# A nanobody against an Oxymonadida SUI1 domain

A lone arginine stood among the acidic, polar and hydrophobic residues of this site on a SUI1 domain-containing protein from Oxymonadida. All structures and binding outcomes here were computed, and none was measured in an assay.

Target: MSTNIPGITQVDPFKSEIEETAAGADGLIHLRVQNRVGKKKVTTITGFNDMVNFDAVLKRLQKDFNCGGSIVDDKEFGRVLRVNGDFRDQLKKFLVDNGMVHENQIKIHVG

Starting nanobody: QVQLQESGGGLVQPGGSLRLSCAASGTTDSLIYMGWYRQAPGKERELVASIHIFAGASYAESVEGRFTISRDNVKNTLYLQMNSLKPEDTAMYYCRDILSGSWGQGTQVTVSS

Numbering runs sequentially along each chain, without an antibody numbering scheme. Each trial was compared with the reference, the best design up to that point.

## The CDR2 tip and the target helices

The first trial combined F54T in CDR2 with L99I in CDR3, and predicted affinity fell sharply. Binder F54 had rested against target A56, V57, R60, F94 and M100, with a backbone hydrogen bond to N53, while binder L99 had touched target N98. The variant had no reliable pose, perhaps because threonine was too small to cover that largely hydrophobic patch.

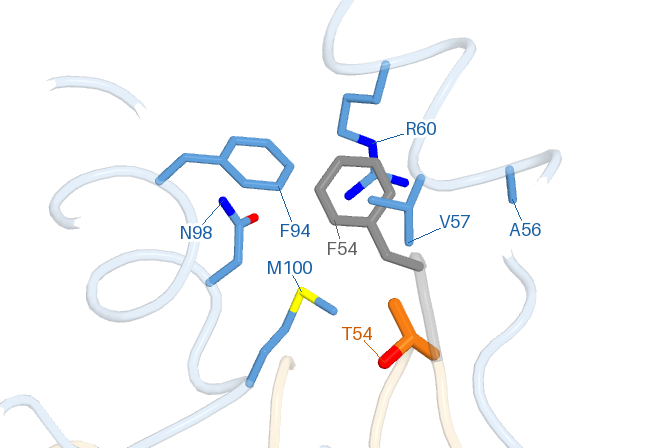
F54T near target V57, R60 and F94, with the old side chain gray, the new one orange and target residues blue. Only one of the repeated predictions is pictured each time, with dashes for its possible hydrogen bonds; the text goes by what most predictions agree on, which may be fewer bonds.

Given F54N and L99G, the model expected greatly diminished binding. Again no dependable pose emerged. A polar amide at 54 and no side chain at 99 plausibly gave up both packing contacts.

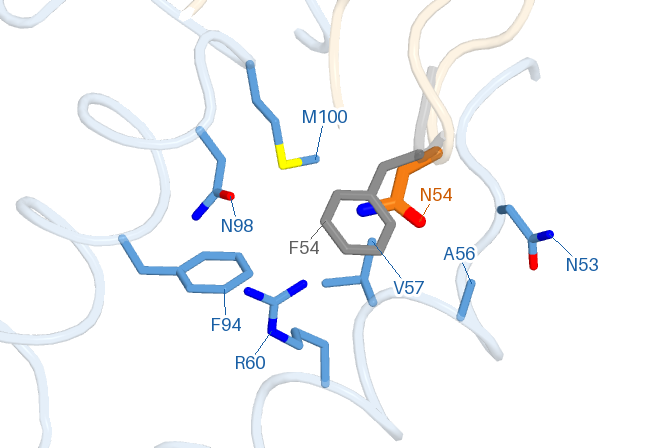
F54N laid onto the earlier pose, beside target N53, V57 and F94.

Our calculations indicated that I32M, S50N and F54Y together strongly disfavored complex formation. Binder I32 in CDR1 had packed against target N98, whereas S50 in CDR2 had no stable contact. Tyrosine preserved the ring at 54, but without a trustworthy pose the loss could not be traced to one mutation.

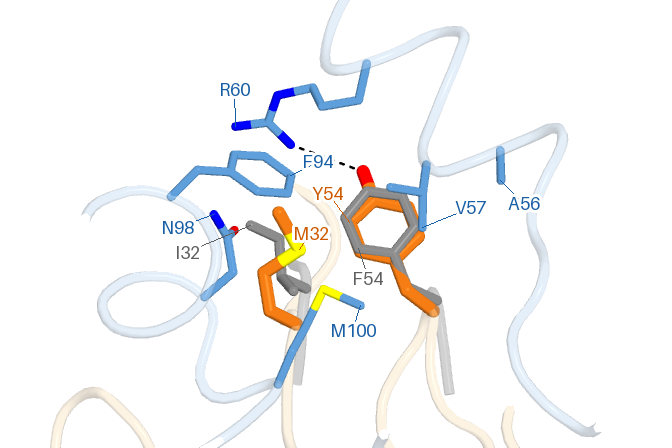
F54Y and I32M with target V57, R60, F94 and N98.

## The edges of the interface

The next trial, S30G in CDR1 with A57T in CDR2, was a predicted improvement and became the reference. Neither position held a steady contact before or after. The pose moved, bringing binder Y33 against target I18 and taking framework L47 off target E17. Any benefit was probably indirect, perhaps through loop shape.

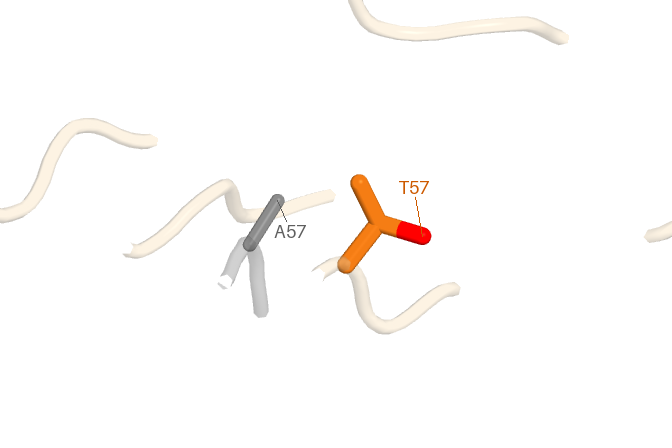
A57T, with no target residue close enough to draw.

Predicted affinity dropped steeply after I32L and R96E, and the reference stayed. Binder I32 had contacted target N98, and R96 in CDR3 had formed a salt bridge with target D12 and lain against F14. No credible pose remained. Reversing the charge likely replaced attraction with repulsion, although leucine may also have fitted poorly.

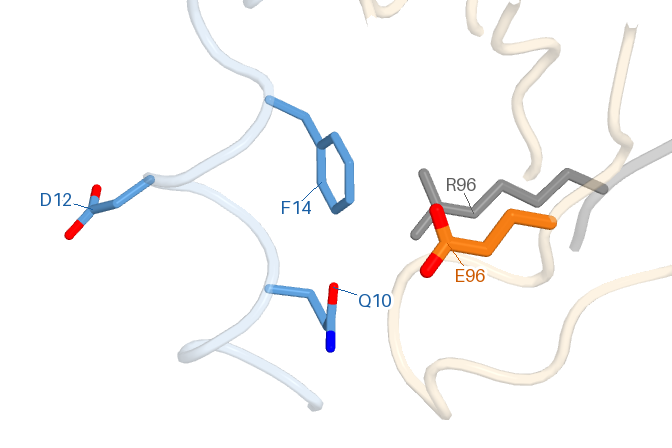
R96E beside target Q10, D12 and F14.

With T28I, A55I and L99I, the model expected improved binding, and all three were carried forward. In CDR2, A55 had only grazed target M51 and V52, whereas the larger I55 packed against target T21 and A22, a plausible source of the gain. Binder I28 in CDR1 made no stable contact, like the threonine before it, and I99 kept the contact with target N98. This tolerance of L99I cast suspicion on F54T in the first trial.

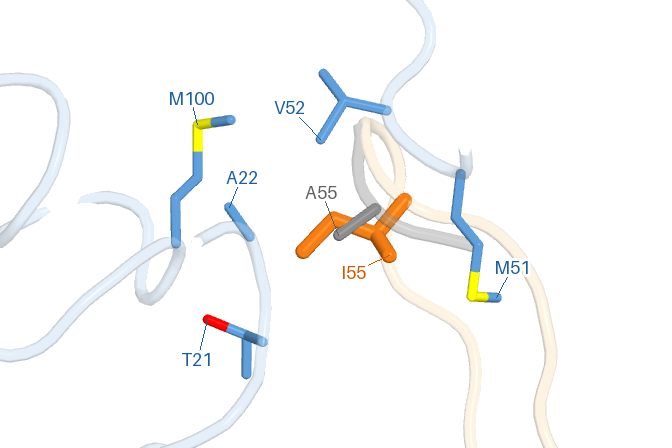
A55I among target T21, A22, M51 and V52.

## The acidic loop

The calculations indicated that I51T in CDR2 and I98R in CDR3 favored complex formation, making this variant the reference. Binder I98 had simply packed on target I18. Arginine instead lay along target E17, formed salt bridges with E17 and E20, and hydrogen-bonded to the I18 backbone. As the pose shifted, binder Y33 gained packing and hydrogen bonds with target E20. Position 51 had no steady contact in either form, so charge complementarity was the likelier explanation, though it was not tested alone.

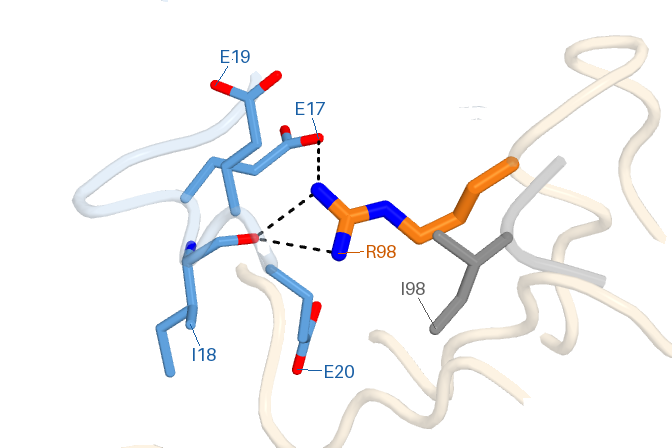
I98R beside target E17, I18, E19 and E20.

The CDR2 trio S50T, F54Y and Y59G was a predicted step back from the reference. Binder T50 lost serine's hydrogen bond to target E20, G59 lost a faint contact with target I18, and Y33 let go of E20. Binder Y54 kept most of the ring's packing, except with target N98, and added a hydrogen bond to R60. Tyrosine could therefore occupy the patch, and the cost may have arisen at the acidic loop.

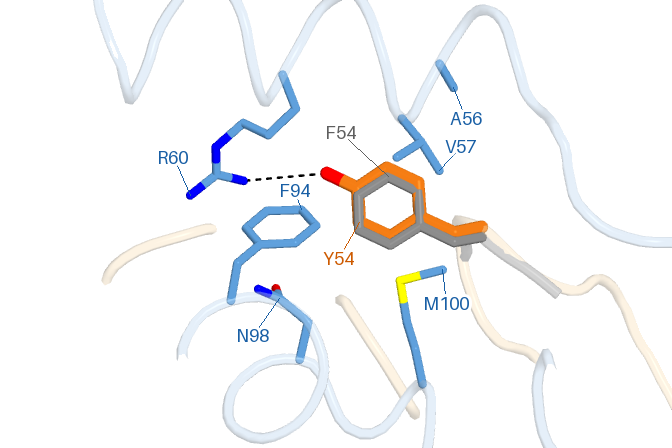
F54Y against target V57, R60, F94 and M100.

Modelled affinity decreased greatly following S50G and I99P. Glycine removed the hydroxyl that bonded to target E20, while proline left target N98 and only brushed D97. Binder Y33 gained packing on target G99 but lost its hydrogen bonds to E20, and framework Y37 lost its bond to target E17. Proline's rigid backbone may have disturbed CDR3.

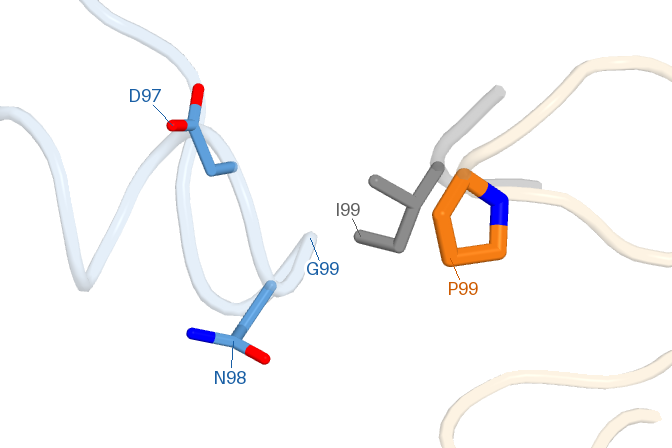
I99P near target D97, N98 and G99.

Given G56I in CDR2 and R98L, expected binding was much weaker. Binder G56 had hardly touched target E20. In a shifted pose, I56 made a backbone hydrogen bond to target M51, and both it and I55 packed there. However, L98 retained none of arginine's contacts, and binder Y33 and Y37 lost hydrogen bonds to target E20 and E17. The new packing apparently could not replace that polar network.

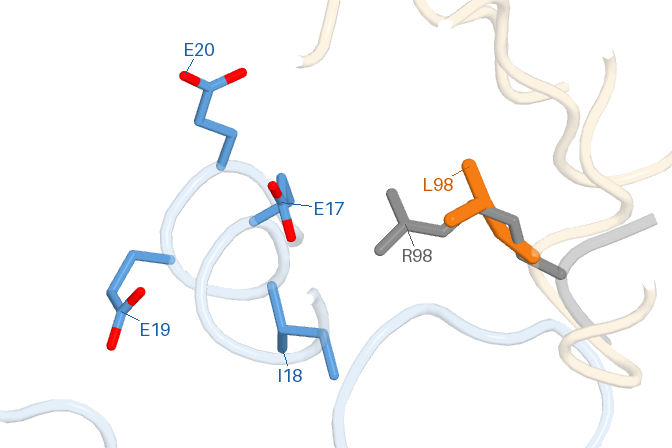
R98L beside target E17, I18 and E20.

Y59T with R98E disfavored the complex in our calculations. Binder T59 skimmed target I18 much as tyrosine had. Binder E98 lost both salt bridges and merely grazed target K15, and Y33 lost its hold on target E20. Like leucine, glutamate could not pair with the loop's acids, which supported a preference for positive charge here.

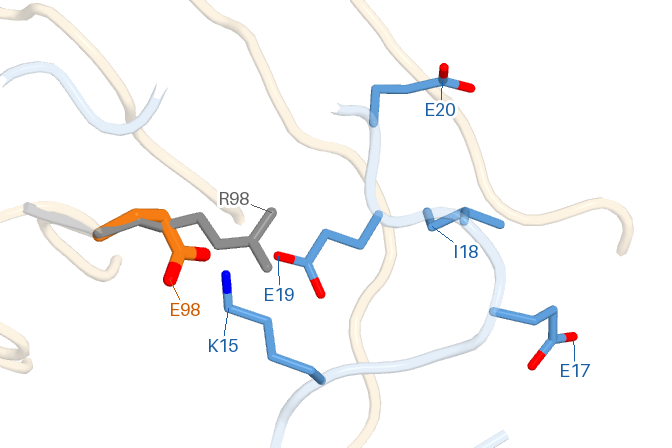
R98E with target K15, E17 and E20.

## CDR1 and CDR2 between loop and helix

I32G with G56K was a large predicted regression. Binder G32 gave up the packing on target N98, while K56 traded glycine's faint touch on target E20 for packing and a backbone hydrogen bond with M51. The pose moved, Y33 stopped packing on target E20, and Y37 lost contacts with target F14 and E17. As with I56, reaching M51 may have drawn the binder away from the acidic loop.

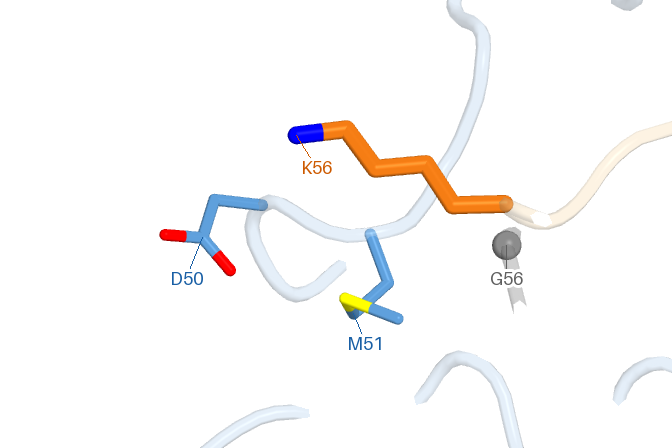
G56K beside target D50 and M51.

Computed affinity fell markedly with I55V and I99S. Binder V55 kept all of isoleucine's partners, target E20, T21, A22 and M100, but S99 no longer reached target N98. Binder Y33 lost its bond to the target E20 backbone, and H52 stopped packing on E20. The small polar residue at 99 seemed the likelier cause.

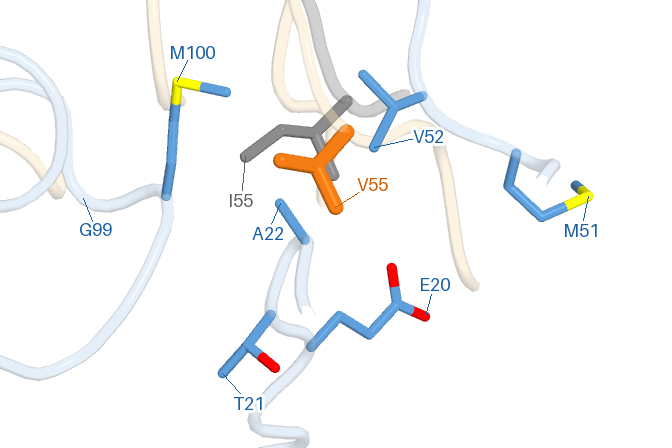
I55V among target E20, T21, A22 and M100.

For I32T, F54H and S58L, the model expected far poorer binding. It found no convincing pose. Two hydrophobic binder residues, I32 against target N98 and F54 on the helices, had become more polar. Leucine also removed the hydroxyl of S58 in CDR2, which had bonded to target E20 while the residue packed on I18. Any of these could have mattered.

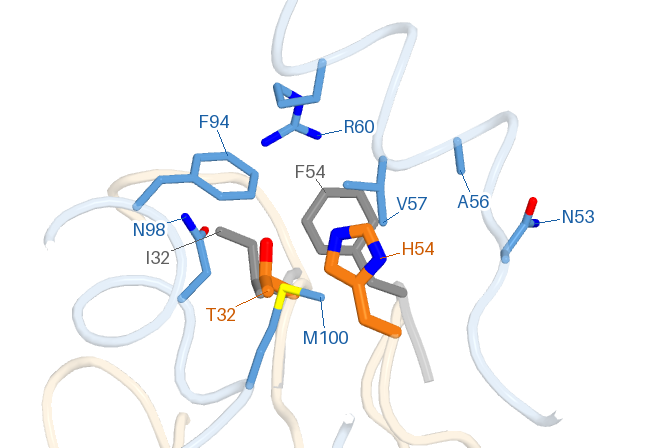
F54H and I32T laid onto the earlier pose, near target V57, F94 and N98.

The calculations indicated that Y33R and I55L strongly disfavored complex formation. In place of tyrosine's contacts with target E20, R33 formed salt bridges with E19 and E20 and bonded to the E20 and G99 backbones. Binder L55 kept target T21 and A22 but exchanged E20 and M100 for V52. Binder S50 and H52 lost contacts with target E20, and R98 lost its bond to the I18 backbone. Added salt bridges thus did not guarantee a gain, perhaps because neighboring contacts suffered.

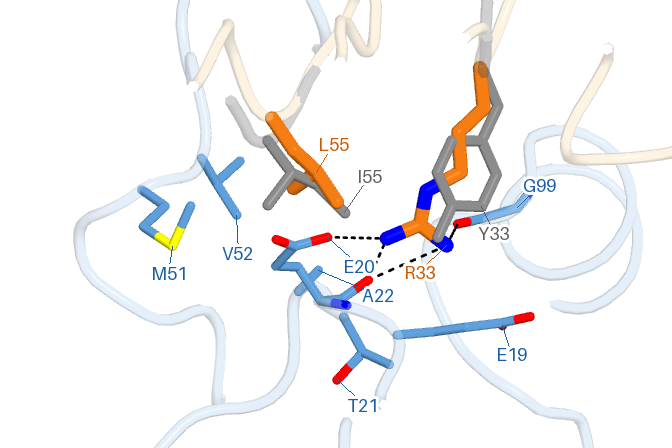
I55L and Y33R with target E19, E20, T21 and V52.

I55F with I99Y fell far below the reference in predicted binding. Binder F55 kept target T21, A22 and M100 but swapped E20 for V52, and Y99 moved from target N98 to D97 and G99. The pose shifted, loosening binder Y33 from target E20 and L47 from E17. The rings may have been too bulky for the earlier fit.

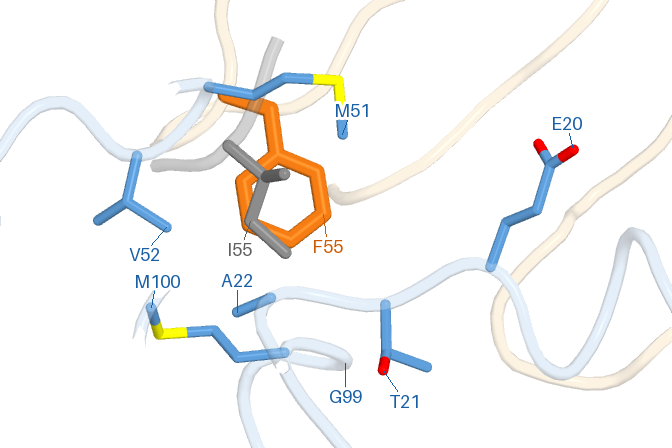
I55F among target T21, A22, V52 and M100.

## The whole interface

The best design was the reference established in the seventh trial, carrying T28I, S30G, I51T, A55I, A57T, I98R and L99I. Its predicted binding was far better than that of the start, and its interface was modelled with confidence.

Final nanobody: QVQLQESGGGLVQPGGSLRLSCAASGTIDGLIYMGWYRQAPGKERELVASTHIFIGTSYAESVEGRFTISRDNVKNTLYLQMNSLKPEDTAMYYCRDRISGSWGQGTQVTVSS

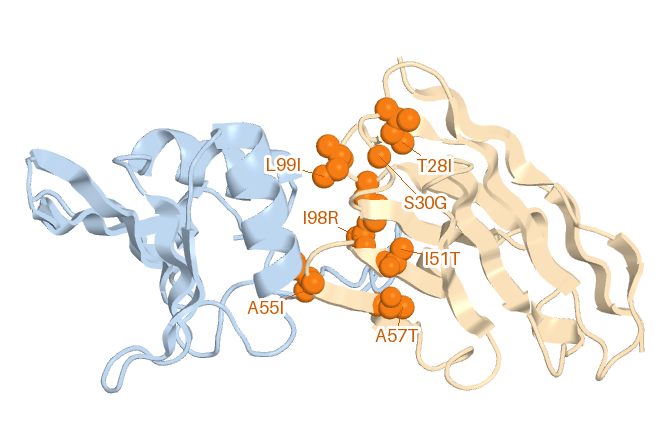
The final complex, with the target pale blue, the binder pale orange and side chains changed from the start as orange spheres.

The predictions favored a binder that held both the helices and the acidic loop. On the helical side, they preferred phenylalanine at binder 54 and isoleucines at 32 and 99 against target N98, with I55 reaching over target T21, A22 and M100. At the loop, they favored R98 bridging target E17 and E20, R96 pairing with E17, and the hydroxyls of binder Y33, S50 and S58 around E20. Framework Y37, L47 and W103 covered target F14 and E17.

The changes to avoid, each seen only alongside other mutations, were small or polar replacements at binder 32, 54 and 99, loss of positive charge at 96 or 98, large side chains at 56, and rings at 55 and 99. New contacts generally did not pay off in the predictions when the network around target E17 and E20 was weakened.